Designing a nanobody against the toxin RelE

The target is the bacterial addiction module toxin RelE: MKRVWGIQESDFFEKKFSRFRKKNKGIDQLLLDNLDTYFNTLKSGSLPINIKAGFIHSEPNGIKAIDQKGRKGEGMGTPKEARLYIFPDTETFILHLITVGDKNSQTPDIKDCISFVTDLQKNKGV

The starting nanobody, numbered sequentially along its chain, is: QVQLQESGGGLVQAGGSLRLSCAASGTNFSLRALGWYRQAPGKERELVAGISIAGRTKYADSVKGRFTISRDNAKNTVYLQMNSLKPEDTAVYYCAVSLGGGWRSASDYDYWGQGTQVTVSS

This is the structural model for those sequences.
Amino acid sequence: MKRVWGIQESDFFEKKFSRFRKKNKGIDQLLLDNLDTYFNTLKSGSLPINIKAGFIHSEPNGIKAIDQKGRKGEGMGTPKEARLYIFPDTETFILHLITVGDKNSQTPDIKDCISFVTDLQKNKGV
Amino acid sequence: QVQLQESGGGLVQAGGSLRLSCAASGTNFSLRALGWYRQAPGKERELVAGISIAGRTKYADSVKGRFTISRDNAKNTVYLQMNSLKPEDTAVYYCAVSLGGGWRSASDYDYWGQGTQVTVSS
């Protein structure tokens, strides 16, 4: 049976994304467009370690951050350093959407992502 | 180009059921938020049900417990199961997709279908 990648949100992703969208309308779409490119590449059979693009940042524990680079369509001003944090779990074929933030929140966002992935791995008995 | 096509509308007696379908081309529903809205003559378009990127759902109070939104990402299709229909449910029903992932208001949705008529007779 051929495995197919699925997608899941963390328990707090919707609330975080909703708050992010209020202040960053338009950027939210750019992040999701880049995520779609990433997800399609992942579904085509590429290993996460081999997926490279300017909008992808590697973080600890296999976490990736998707930004808005390579997209045009912001309404006004200088683009913010927005990051959508994900974890492509190759053991379960689930792409986890963890959280979203900007330059000012990167340190706590990354800490939250590490905690999420660590908890996920404990629950699998790794 | 994104195109959305609703189907499954029609005439039904009060207490009956209908299942609406909306098929999409030009976009991948698996990474998008989706919604069903309705509009009765002379009224504003109102939310019926929404479904987030990962499947979290939201319903108008008037339809909770009677309507169920679902989707089949392999078929690029969103559904609305409507049970215990009332004459007040009579409207044109529209499906919509949000490319930006917002799903709380009509302004979050970027593309809309042509609509399908649902008529509930007493």

Every structure and every effect on binding described here is a computational prediction, not a measurement.

Against the starting sequence, A54L likely loses on binding. Ala54 in CDR2 rests against the target's Gln8 and Glu9, whereas the leucine mutant cannot be placed on the target with confidence. A bulky, purely hydrophobic side chain may suit this polar spot poorly. The starting design remains the parent sequence, on which the next mutant is built.

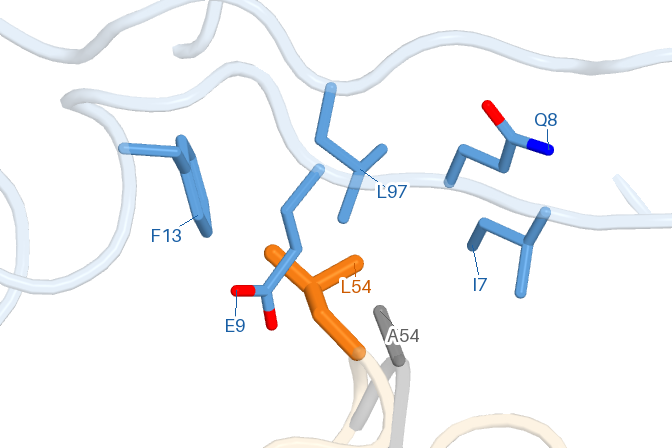
A54L is overlaid on the parent's pose near target Gln8 and Glu9, with the old side chain gray, the new one orange and target residues blue. Only one of the repeated predictions is pictured each time, with dashes for its possible hydrogen bonds; the text follows the consensus of the predictions, so the two can differ.

With G100D introduced, predicted affinity falls. Gly100 in CDR3 grazes the target's Phe17, Arg21, Asp28, Gln29 and Leu32, and no reliable complex emerges with aspartate. The new side chain may be crowded, or repelled by target Asp28. Glycine stays.

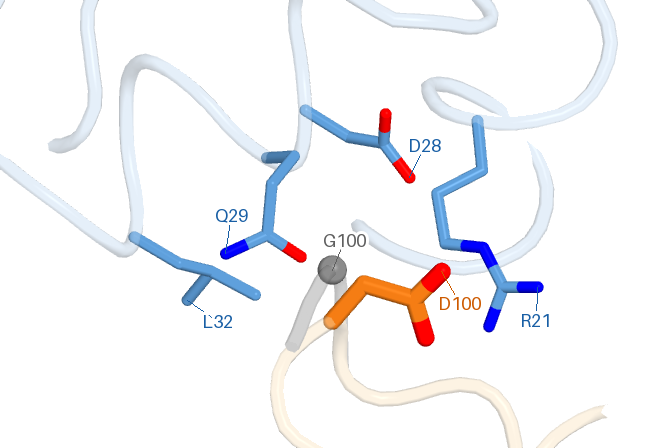
G100D is shown with target Arg21, Asp28, Gln29 and Leu32.

What S30D/L31F/A54G is expected to do to binding is strengthen it. In CDR1, Ser30 only brushes target Ile7 and Lys43, while Asp30 lies against Ile7 and Phe39 and forms a salt bridge with Lys43. Phe31 keeps leucine's contacts with target Ile7, Leu35, Asp36 and Phe39 and also reaches Leu95 and Leu97, suggesting that the ring fills this largely hydrophobic patch better. In CDR2, Gly54 touches target Gln8 and Glu9 more lightly than alanine does. No single mutation can take the credit, and all three enter the parent sequence.

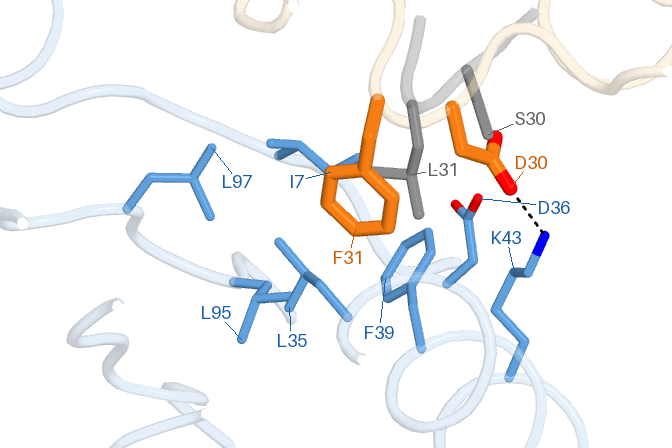
L31F and S30D are shown with target Ile7, Leu35, Phe39, Lys43, Leu95 and Leu97.

Against this new parent, S52K/L99E/G102N likely loses heavily on binding. In the parent, Ser52 in CDR2 hydrogen-bonds to target Glu9, while in CDR3 Leu99 leans on target Gln29 and Gly102 skims target Arg21. The mutant has no dependable binding arrangement, so the loss cannot be traced to one mutation. None is kept.

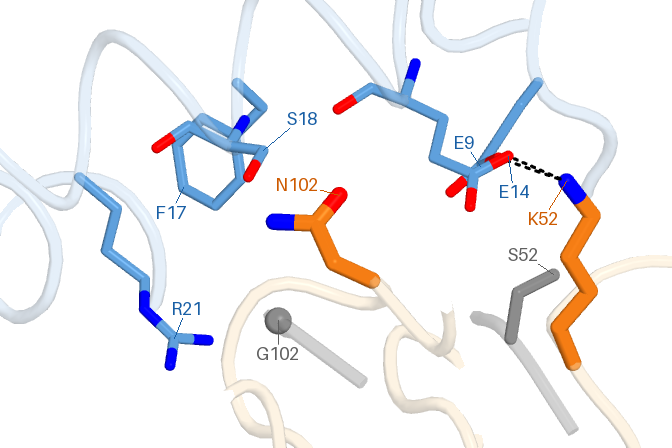
S52K and G102N are shown with target Glu9, Glu14 and Arg21.

With G100Q introduced, computed affinity drops sharply. Glycine's light contacts give way to a complex that cannot be modelled confidently. Glutamine is neutral, so lack of room explains this mutant and G100D together better than charge does. The parent sequence stands.

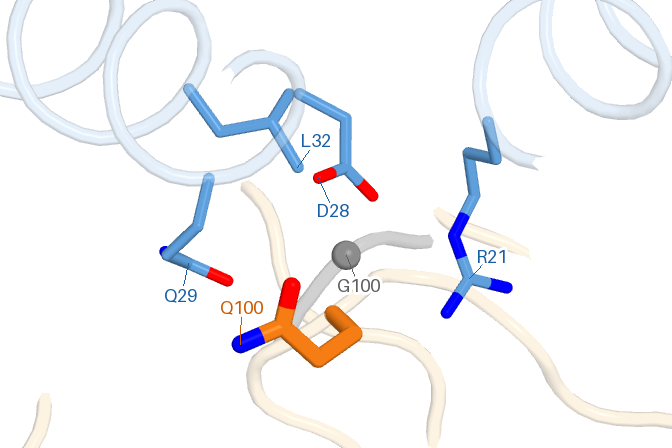
G100Q is shown among target Arg21, Asp28, Gln29 and Leu32.

The predicted effect of S52Y/S98D is to weaken binding. Tyr52 trades serine's hydrogen bond to target Glu9 for packing against Glu9 and Glu14. In CDR3, Asp98 forms a salt bridge with target Arg21 where serine has no steady contact, but the binder's Trp103 stops packing against target Glu14. The losses may outweigh the gains, so a new salt bridge is no guarantee of improvement. Both mutations are dropped.

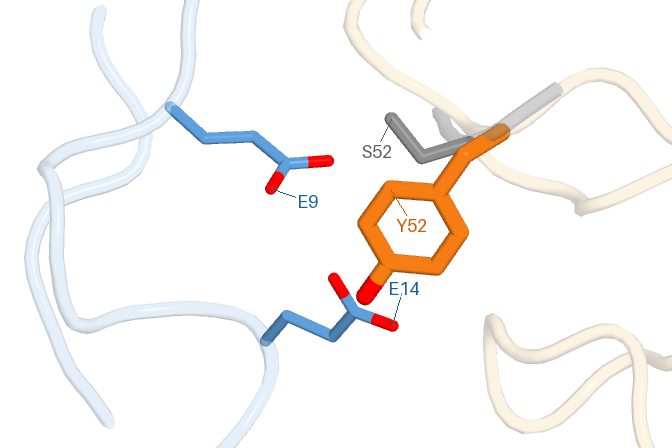
S52Y is shown beside target Glu9 and Glu14.

Against the parent sequence, G54D likely ties on binding. Where glycine makes only glancing contact, Asp54 presses against target Glu9 and hydrogen-bonds to its backbone, and the backbone of binder Gly100 gains a hydrogen bond to target Arg21. However, two negative charges now sit close together, and binder Ser52 loses its bond to Glu9. These effects plausibly cancel, and Gly54 stays.

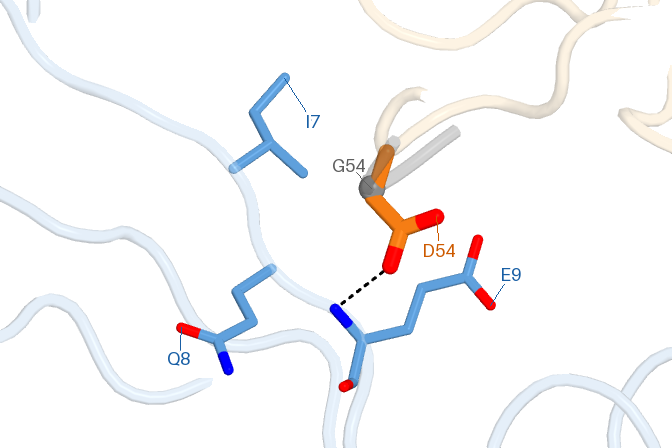
G54D is shown with target Ile7, Gln8 and Glu9.

With D30S/R56S/G100S introduced, predicted affinity falls steeply. The mutations remove the charge that pairs Asp30 with target Lys43, shorten Arg56 in CDR2, which loosely borders target Glu9, Ser10, Asp11 and Glu14, and add a side chain at position 100. Any of these could matter, and there is no trustworthy complex to tell them apart. The parent is unchanged.

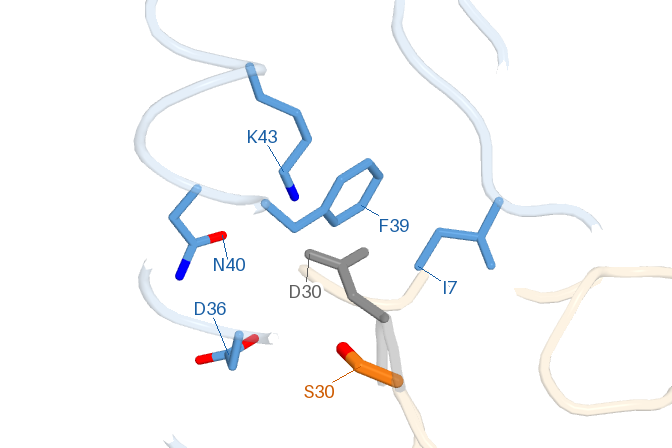
D30S is shown near target Ile7, Phe39 and Lys43.

D108E is expected to leave binding much as it is. Asp108 in CDR3 has only faint contact with target Arg21 in the parent, and the longer glutamate hydrogen-bonds to target Ser18. Either acid seems acceptable beside this polar stretch of helix, and Asp108 is retained.

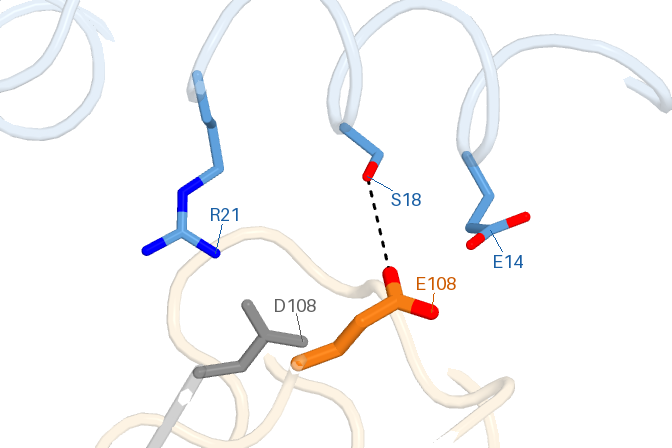
D108E is shown with target Glu14, Ser18 and Arg21.

Compared with the parent sequence, R56Y/G100H/D110Y likely loses by a wide margin. Binder Arg56 and Gly100 touch the target only lightly, and Asp110 in CDR3 has no steady contact, yet the mutant finds no convincing placement. A histidine ring crowding position 100 would fit the earlier results, though the other mutations may contribute. All are discarded.

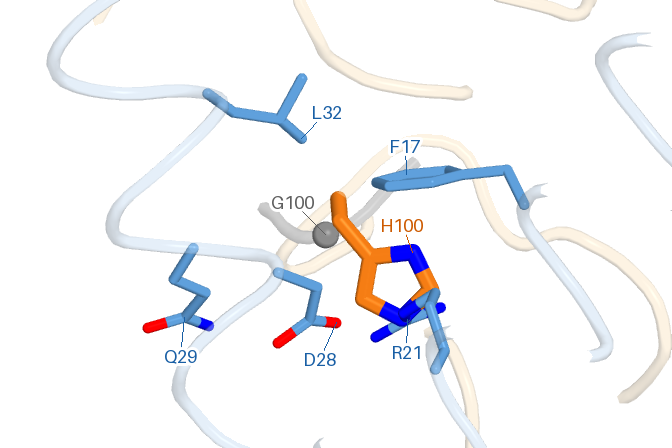
G100H is overlaid on the parent's pose among target Phe17, Arg21, Asp28, Gln29 and Leu32.

With G100A introduced, modelled affinity holds steady. Alanine settles against target Phe17 and Arg21, which glycine merely grazes. The site apparently has room for a methyl group, although filling it brings no clear benefit. The parent keeps glycine.

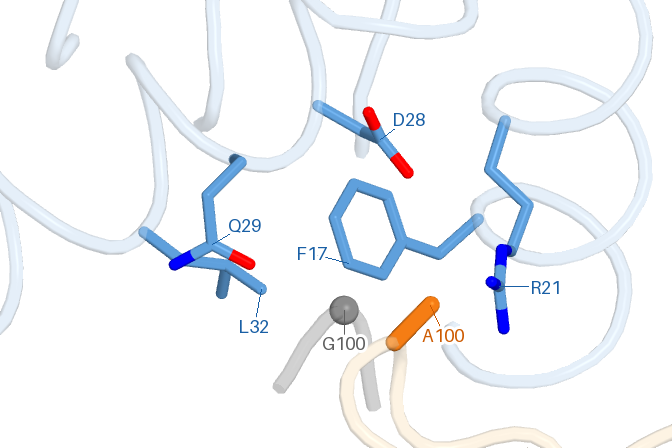
G100A is shown with target Phe17, Arg21 and their neighbors.

What F31R is predicted to do to binding is weaken it greatly. Phe31 sits among target Ile7, Leu35, Phe39, Leu95 and Leu97, and with arginine the complex becomes uncertain. Target Asp36 offers a nearby opposite charge, but that probably cannot repay the cost of losing the ring and putting a charged group among hydrophobic side chains. Phe31 stays.

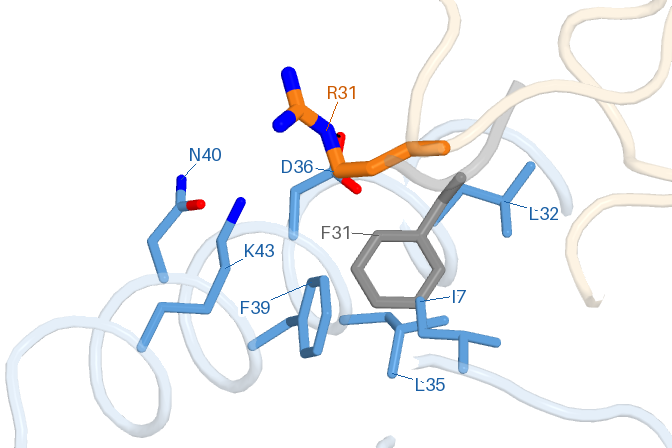
F31R is shown with target Ile7, Leu35, Asp36 and Phe39.

Against the parent sequence, L99P likely wins on binding. Leu99 lies against target Gln29, whereas Pro99 lies against target Arg21. That exchange alone does not explain the gain. Proline restricts the backbone and may hold CDR3 in a suitable shape. L99P joins the parent sequence.

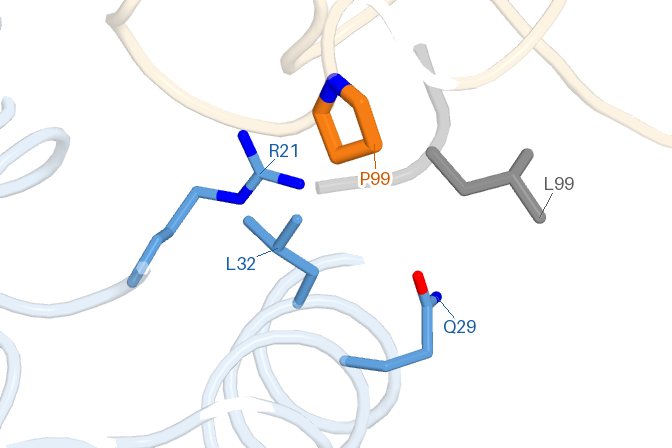
L99P is shown with target Arg21, Gln29 and Leu32.

With F31W/S52G/G100N introduced, expected affinity falls a long way, and no reliable complex is found. Tryptophan may be too large for the patch that Phe31 occupies, Gly52 lacks the hydroxyl available to target Glu9, and Asn100 adds bulk where glycine skims target Phe17 and Leu32. Their separate effects are unknown, and none is carried forward.

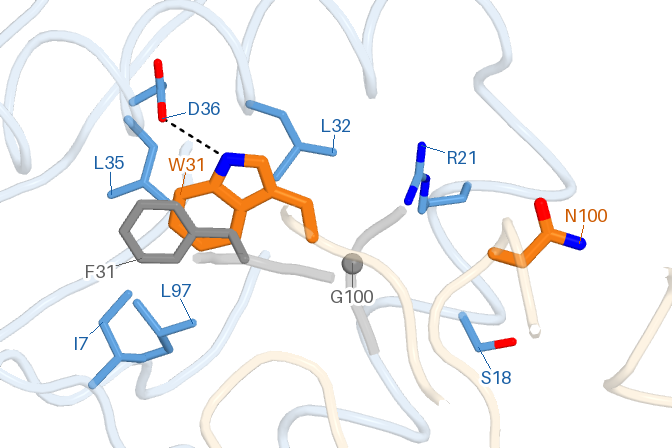
F31W and G100N are shown with target Ile7, Arg21, Leu32, Leu35 and Leu97.

The computed effect of L34F/S52H is to strengthen binding. Like serine, His52 hydrogen-bonds to target Glu9, and it also packs against Glu9, Phe13 and Glu14. Position 34 in CDR1 has no steady target contact with either side chain, so any effect there is probably indirect. Elsewhere, binder Asn28 gains contact with target Asp36, binder Arg32 forms a salt bridge with target Asp33, and binder Ile53 meets target Phe13. Binder Asp30 and Ile53 lose their packing against target Ile7, as does binder Arg56 against target Glu9. Histidine's combination of hydrogen bonding and ring packing is a plausible explanation, but it is not tested alone. Both mutations are kept.

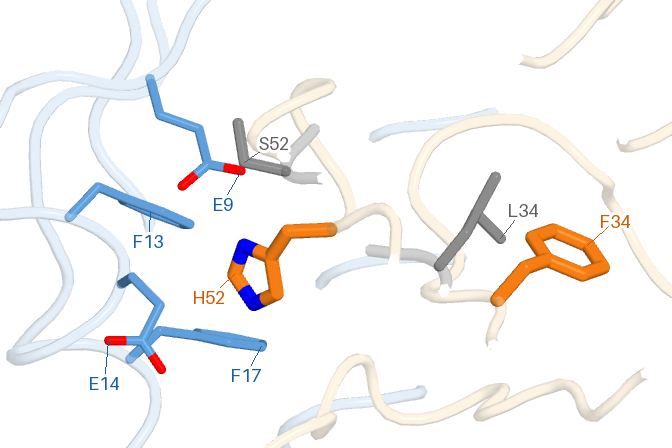
S52H and L34F are shown with target Glu9, Phe13, Glu14 and Phe17.

The best design overall carries S30D/L31F/L34F/S52H/A54G/L99P. Its interface is modelled with confidence, and it is predicted to bind far better than the starting nanobody.

Its sequence is: QVQLQESGGGLVQAGGSLRLSCAASGTNFDFRAFGWYRQAPGKERELVAGIHIGGRTKYADSVKGRFTISRDNAKNTVYLQMNSLKPEDTAVYYCAVSPGGGWRSASDYDYWGQGTQVTVSS

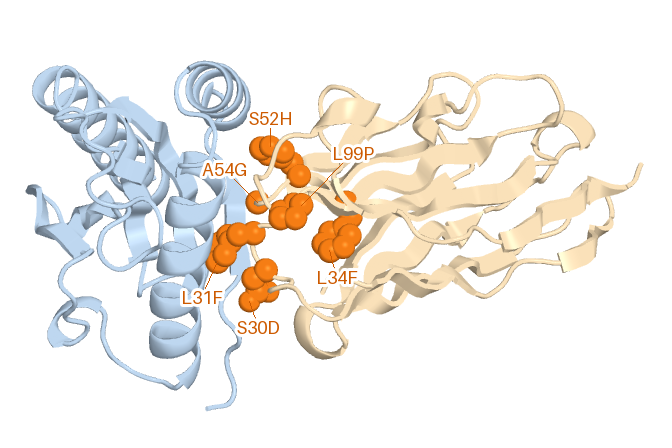
The final complex is shown with the target pale blue, the binder pale orange and side chains that differ from the start as orange spheres.

Against RelE, the predictions favor a hydrophobic center surrounded by matched polar groups. Binder Phe31 fills the patch around target Ile7, Leu35, Phe39, Leu95 and Leu97, and binder Ile53 covers target Phe13, Leu32 and Leu97. Acids at binder positions 30 and 108 pair with target Lys43 and Arg21, respectively. Binder Arg32 pairs with target Asp33 and Asp36, and binder Arg104 with target Glu14. The binder's Asn28, His52 and Trp103 each combine packing with a hydrogen bond, to target Asp36, Glu9 and Glu14 in turn.

The predictions also favor proline at binder position 99, which rests on target Gln29 in the final model, and glycines at 54 and 100, whose backbones hydrogen-bond to target Glu9 and Arg21. In the binder, Asp54, Ala100 and Glu108 are tolerated without clear gain. The choices they weigh against are arginine in place of the ring at 31, leucine at 54 and side chains larger than alanine at 100.